Engineer: The target is a DUF433 domain-containing protein from Nostocales: MATATNIGTLVTCSPDINNGRPVITGTKTSVSRVVVLYKQGANAEEIARRISHLNLAQVYAALAYYHVNRHQIETELAQAEAEYWNLAELHSQKDKNTDE

The starting nanobody, numbered sequentially along its chain, is: QVQLQQSGGGLVQAGGSLRLSCAASGRTSSIIRMGWFRQAPGKEREFVGGIKWSSGSITYADSVRGRFTISRDDAKATVYLQMNSLKPEDTAVYYCATAVNADGGSGEYWIVIWGQGTQVTVSS

Computed backbone of the complex, before any changes:
Amino acid sequence: MATATNIGTLVTCSPDINNGRPVITGTKTSVSRVVVLYKQGANAEEIARRISHLNLAQVYAALAYYHVNRHQIETELAQAEAEYWNLAELHSQKDKNTDE
Amino acid sequence: QVQLQQSGGGLVQAGGSLRLSCAASGRTSSIIRMGWFRQAPGKEREFVGGIKWSSGSITYADSVRGRFTISRDDAKATVYLQMNSLKPEDTAVYYCATAVNADGGSGEYWIVIWGQGTQVTVSS
């Protein structure tokens, strides 16, 4: 009898890994990274081509995780966007005040 | 070299709706992102939502997700914030902002430009 992979094992959520944010097991690739491409319109096959160390099963597992845990992942994405704006504002102010 | 003009805002009863606009002018081809922020009295300015210009990808803060909708008109370089199901907690000065490439589109520098702000007051 062939041993079937438990699909739940394809995503890992541990406090010691990626600050507790979910990653694809055995990689450093976050579920959020996959979701960003998905929300930009890429299908799973395009995502697997762009993130070449992932296979299609891993991409689908990340997307399934997202759809089950949508609030968690959307919160992570919003926090990342807010951080972008904070860093951009700091960078903008530094350029105005610090000339080379 | 990009200027932002906000419009909309005002006083509305709880449960009501308002639509804010933010029109960009000048070198609008340099726009990377546009976003909405708000600041209530005595509180820090917080991110409300934003749109990545090239992809059209939209992100919302938790507190407004499902109630607020961002849209845009590419031809007018204008972004909108449709605010539905308004609560007294939404009372704030709302700012639009844009992140733009500085000079020549090299991607090495960017500048954040802020709109003038508009008051939204939600009465109970």

Where do they meet?

Analyst: On a helical surface of the target, mainly from E74 to D95, with W85 amid the binder's CDR and framework side chains. All structures and outcomes here come from computational predictions, and none is measured.

Engineer: Does I32A+R33K in CDR1 improve binding, or is it a liability?

Analyst: It's predicted to be a severe liability. Binder I32 only grazes target Y84, but R33 forms a salt bridge with E81, hydrogen-bonds to Y84 and packs against Y84 and W85. The variant has no reliable placement. Lysine keeps the charge but lacks arginine's flat guanidinium group, which may matter, though I32A could contribute.

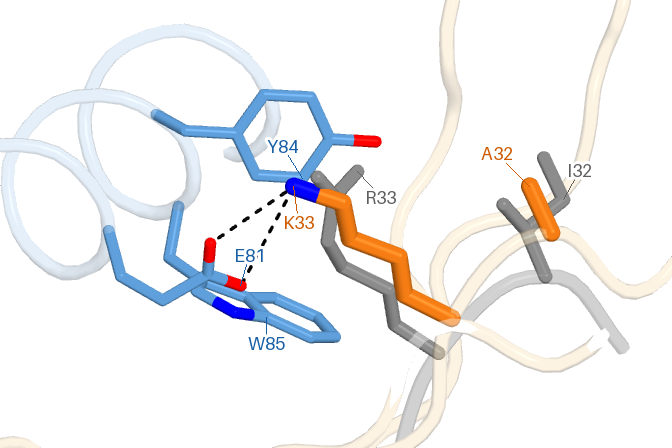
R33K and I32A beside target E81, Y84 and W85, with old side chains gray, new ones orange and target residues blue. Throughout, dashed lines are the polar contacts of just the one model drawn; the discussion ignores those that don't recur across predictions.

Engineer: Does binding get worse or better with I58H+V112I?

Analyst: Worse, by prediction. Either residue at CDR2 position 58 just brushes target K39. In CDR3, isoleucine keeps V112's packing on target W85, A88 and E89 but loses S92, backbone hydrogen bond included. Binder W114 also loses its hydrogen bond to E89, so extra bulk may unsettle this corner.

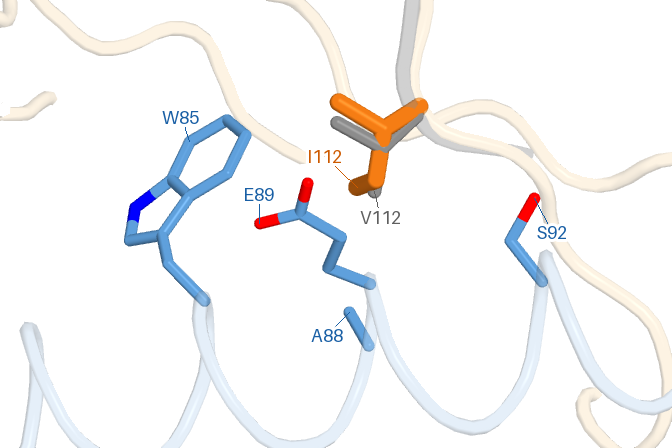
V112I with target W85, A88, E89 and S92.

Engineer: Could R33V+S55Y cost the binder some grip?

Analyst: Yes, the modelled grip loosens drastically, leaving no dependable pose. Valine cannot reproduce R33's salt bridge to target E81. Tyrosine also adds bulk in CDR2, where S55 skims target Q40, so the blame can't be separated.

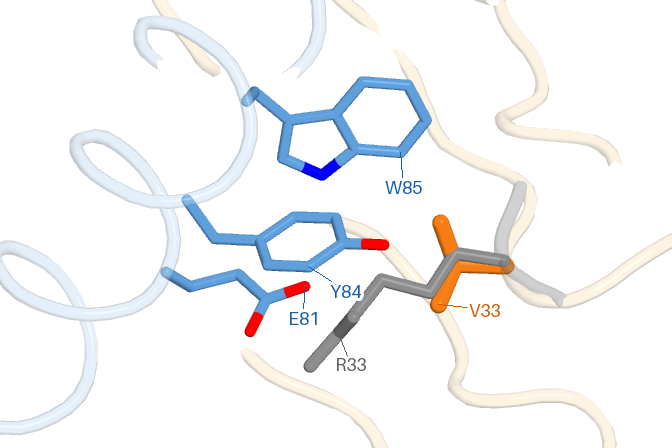
R33V overlaid on the earlier pose, with target E81, Y84 and W85.

Engineer: Could A97V+T98S in CDR3 weaken the interaction?

Analyst: Yes, it likely weakens it greatly, and no convincing complex emerges. Binder A97 rests against target W85, while T98 hardly reaches it. A branched valine may not fit the alanine's space.

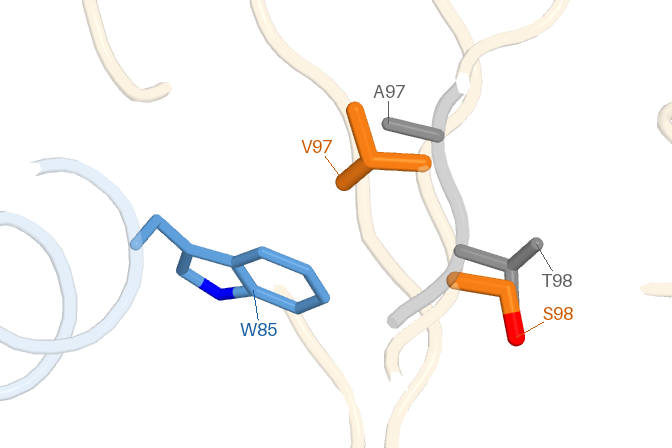
A97V and T98S beside target W85.

Engineer: I'm tempted to drop W110E+V112L. Would that mean missing a better binder?

Analyst: No, predicted binding declines. Binder W110 packs on target A88 and H91, whereas glutamate only grazes Y84. The pose shifts, and R33 loses its hydrogen bond to Y84. Leucine at 112 loses S92, and W114's bond to E89 goes too. That echoes isoleucine, suggesting valine's size suits this spot.

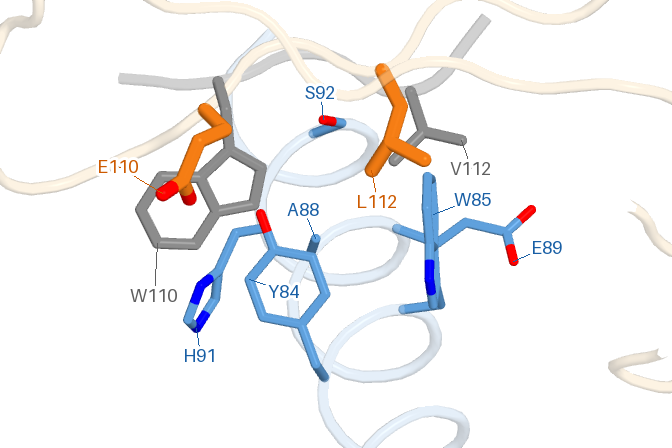
V112L and W110E with target Y84, W85, A88, E89, H91 and S92.

Engineer: What does R33W+S55E do to affinity?

Analyst: It sharply lowers predicted affinity, with no trustworthy pose. Tryptophan offers a flat surface but no positive charge for target E81. The glutamate introduced near target Q40 may also contribute.

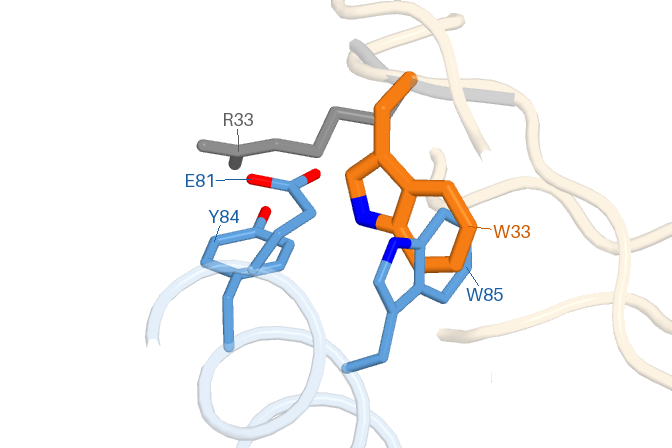
R33W overlaid on the earlier pose, with target E81, Y84 and W85.

Engineer: Does E108R+W110E in CDR3 help or hurt?

Analyst: It's predicted to help, and it becomes the current lead. Binder E108 brushed target H91, while arginine makes no steady contact. E110 gives up tryptophan's packing on A88 and H91 but hydrogen-bonds to Y84 and packs against it. Binder A99 also gains Y84, although R33 loses its bond there and V112 its packing on S92. W110E fared worse alongside V112L, so its effect may depend on its partner.

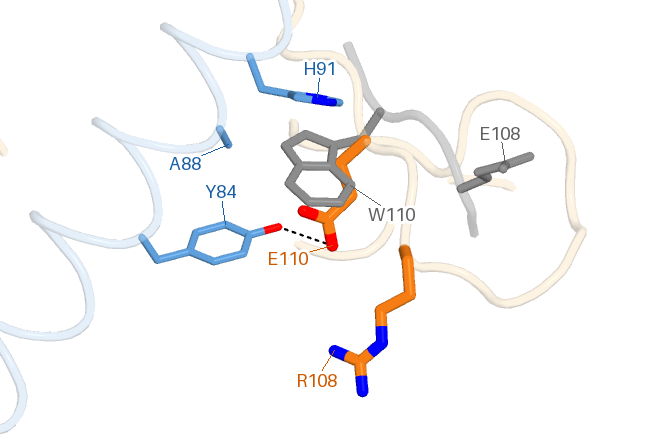
W110E and E108R with target Y84, A88 and H91.

Engineer: On that lead, is binding worse or better with I32P+S55K?

Analyst: Much worse, most likely, with no credible placement. Binder I32 and S55 only skim target Y84 and Q40, so lost contacts explain little. Proline may distort CDR1 beside R33.

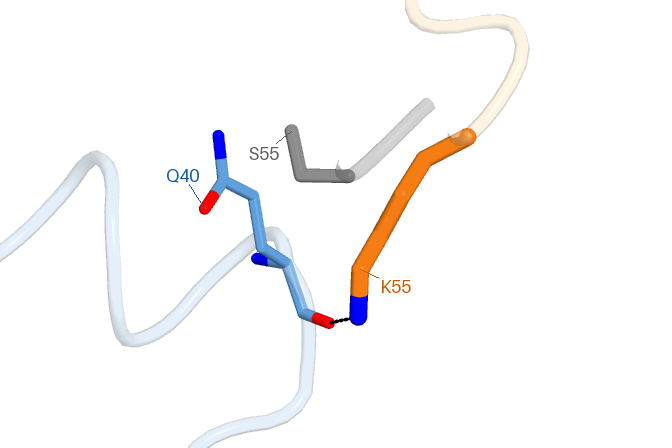
S55K beside target Q40.

Engineer: Could R33N+A97L loosen the grip?

Analyst: Yes, greatly, in the prediction, and the pose becomes uncertain. Asparagine is too short and neutral to replace R33's salt bridge with target E81, and leucine may crowd W85 where alanine fitted. Either could be enough.

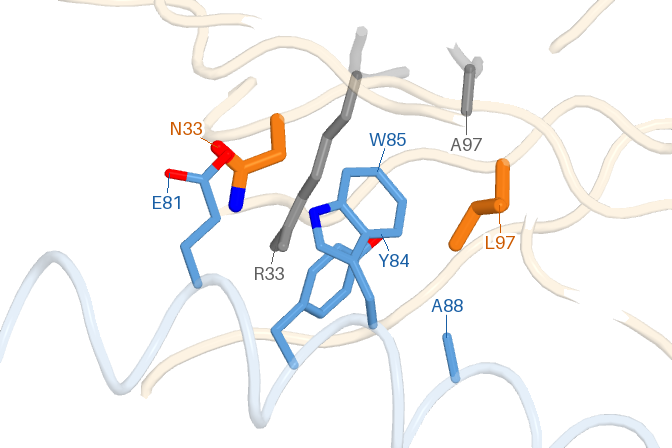
R33N and A97L with target E81, Y84, W85 and A88.

Engineer: Could A97S+I111L weaken the interaction?

Analyst: Yes, it likely does. Serine still packs on target W85, and CDR3 position 111 still grazes S92. Binder R33 even regains its bond to Y84, and V112 its packing on S92, so contacts don't explain the decline. A hydroxyl may suit W85's ring less than alanine's methyl does.

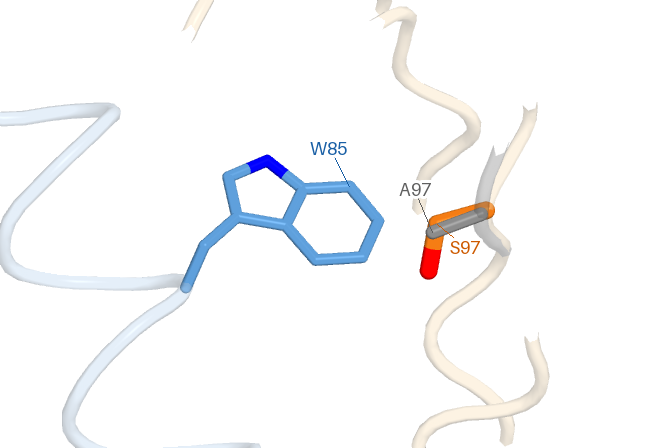
A97S against target W85.

Engineer: Would dropping T59V+T98A mean missing a better binder?

Analyst: No, it should bind about the same, so the current lead stands. At CDR2 position 59, valine packs on target L77, A78 and E81 just as threonine does, suggesting shape matters more than the hydroxyl. Position 98 stays marginal to W85.

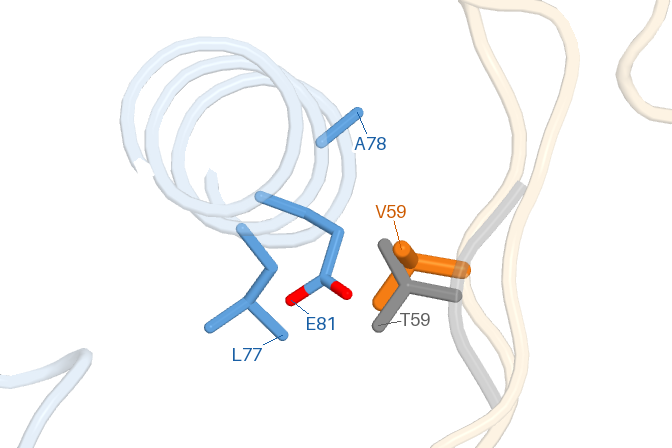
T59V with target L77, A78 and E81.

Engineer: What does G35Y+Y109F do to affinity?

Analyst: Computed affinity falls steeply, and no pose is dependable. CDR3's Y109 packs on target D95 and loses only a hydroxyl. CDR1's G35 lies just within reach of W85, where a whole aromatic ring may have no room.

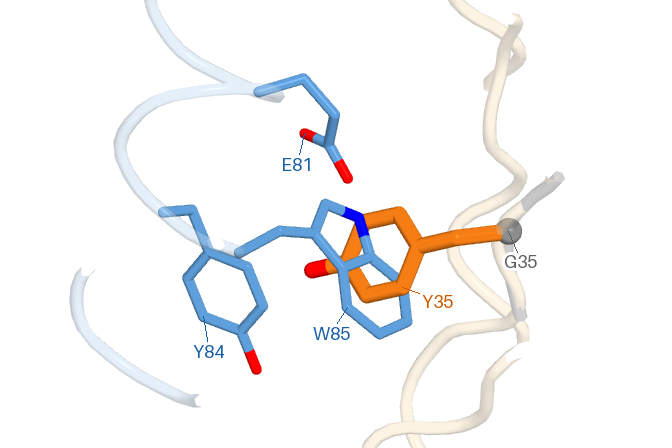
G35Y overlaid on the earlier pose, with target E81, Y84 and W85.

Engineer: Is R33I+G35Y an improvement or a liability?

Analyst: A major predicted liability, again without a reliable complex. Isoleucine cannot pair with target E81 as arginine does, and tyrosine may obstruct W85. Neither is tested alone.

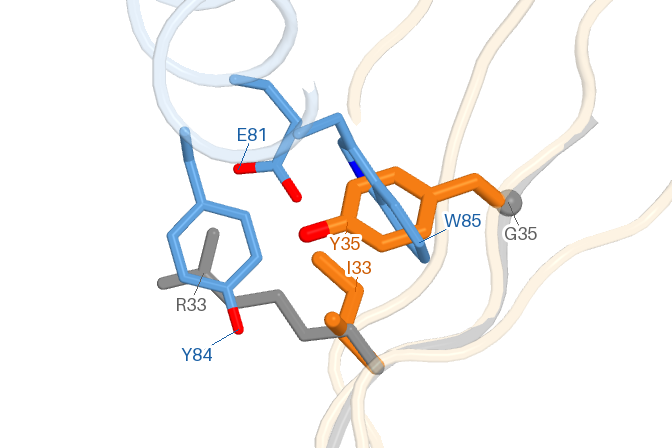
R33I and G35Y overlaid on the earlier pose, with target E81, Y84 and W85.

Engineer: Does binding get worse or better with I58T+A99I?

Analyst: Better, most likely, making this the current lead. Position 58 still only brushes target K39. In CDR3, isoleucine extends A99's packing on target Y84 and W85 to A88. Binder R33 recovers its hydrogen bond to Y84, while E110 stops packing there. Fuller hydrophobic coverage is a plausible cause, though I58T may help.

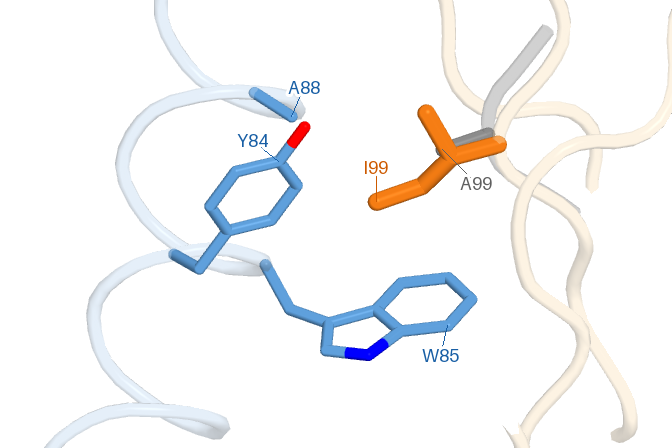
A99I with target Y84, W85 and A88.

Engineer: Could T98I+I99F cost that lead some grip?

Analyst: Yes, the predicted grip loosens severely, with no convincing placement. Phenylalanine's rigid ring may overfill the space I99 occupies against target Y84, W85 and A88. T98 scarcely meets W85, but enlarging it could disturb the loop.

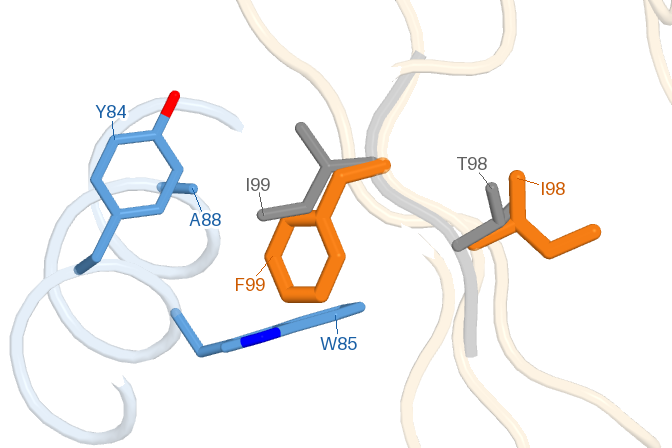
I99F and T98I overlaid on the earlier pose, with target Y84, W85 and A88.

Engineer: Could K52Y+I99Q weaken the interaction?

Analyst: Yes, it should weaken it greatly. CDR2's K52 skims target V36, Q40 and E81, whereas tyrosine packs on K39 and Q40 and hydrogen-bonds to E81. Binder S54 and S55 gain bonds to the target backbone, and R45 a salt bridge with E89. However, Q99 loses A88, R33 its bond to Y84, and R65 its hold on E74. The new polar contacts apparently don't compensate.

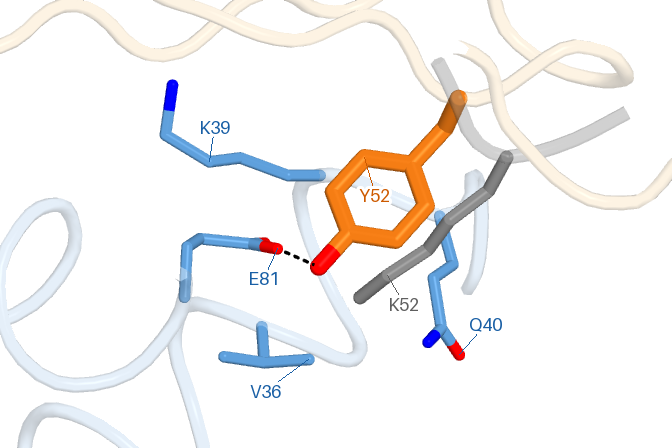
K52Y with target V36, K39, Q40 and E81.

Engineer: If I drop I99R+Y109K, do I miss a better binder?

Analyst: No, binding is expected to decline. Arginine keeps I99's packing partners and adds hydrogen bonds to target Y84, while position 109 moves from grazing D95 to grazing H91 and Q93. But binder R33 and T59 lose packing on E81, and V112 on E89. The long, charged side chain may disturb the surrounding fit.

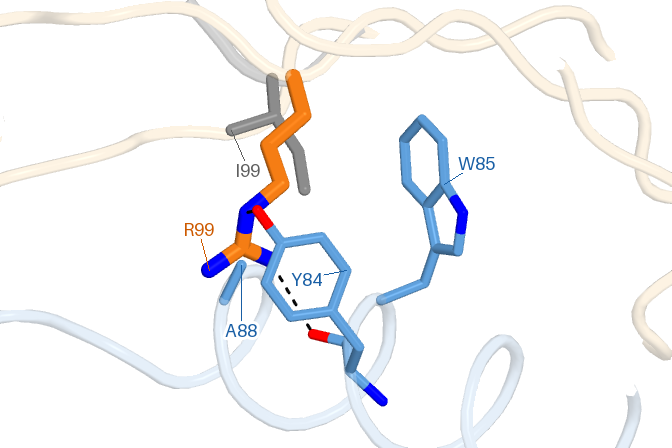
I99R with target Y84, W85 and A88.

Engineer: What does M34Q+S55A do to affinity?

Analyst: Nothing meaningful; predicted affinity holds steady, and the current lead stays. CDR1 position 34 remains peripheral to target W85, although R33 loses its packing there. Alanine packs on target Q40 as S55 does, so that hydroxyl seems dispensable.

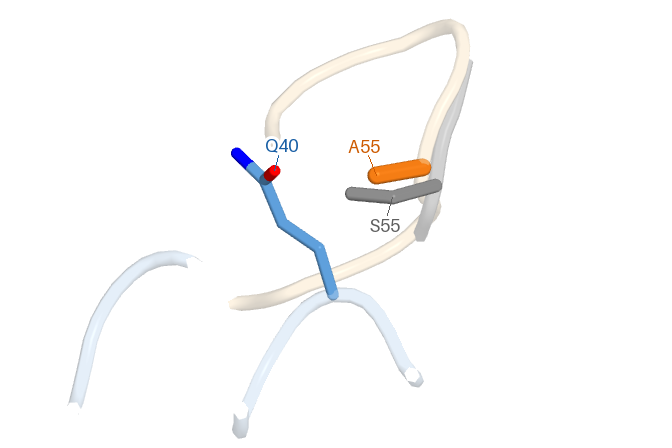
S55A beside target Q40.

Engineer: Which design is best overall?

Analyst: The one carrying I58T+A99I+E108R+W110E. It is predicted to bind far better than the start, with moderate confidence in its interface: QVQLQQSGGGLVQAGGSLRLSCAASGRTSSIIRMGWFRQAPGKEREFVGGIKWSSGSTTYADSVRGRFTISRDDAKATVYLQMNSLKPEDTAVYYCATIVNADGGSGRYEIVIWGQGTQVTVSS

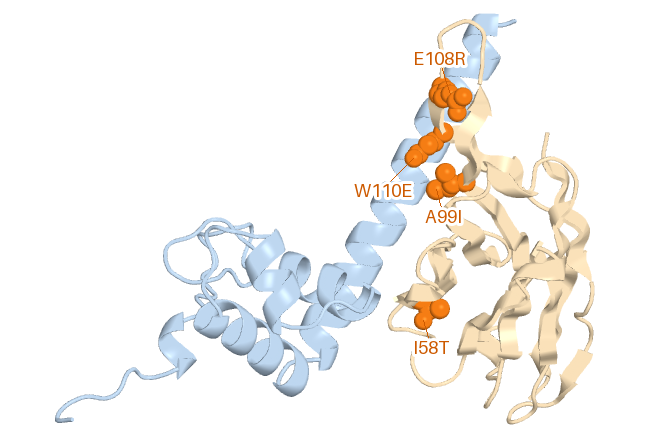
The final complex, with the target pale blue, the binder pale orange and substituted side chains as orange spheres.

Engineer: What does this target want from a binder?

Analyst: The predictions favor a close hydrophobic fit around target W85, supplied by binder F37, F47, a small alanine at 97, isoleucine at 99 and valine at 112. They favor arginine at 33 to engage target E81 and Y84, and glutamate at 110, alongside R108, to hydrogen-bond with Y84. At the edges, binder D62, R65 and W114 bond to target T75, E74 and E89, though none was varied. Position 59 accepts threonine or valine, and 55 serine or alanine.

They disfavor replacing R33, enlarging G35, A97 or V112, making 97 polar, and putting aromatic or polar side chains at 99. Every substitution came paired with another, so these individual preferences remain inferences.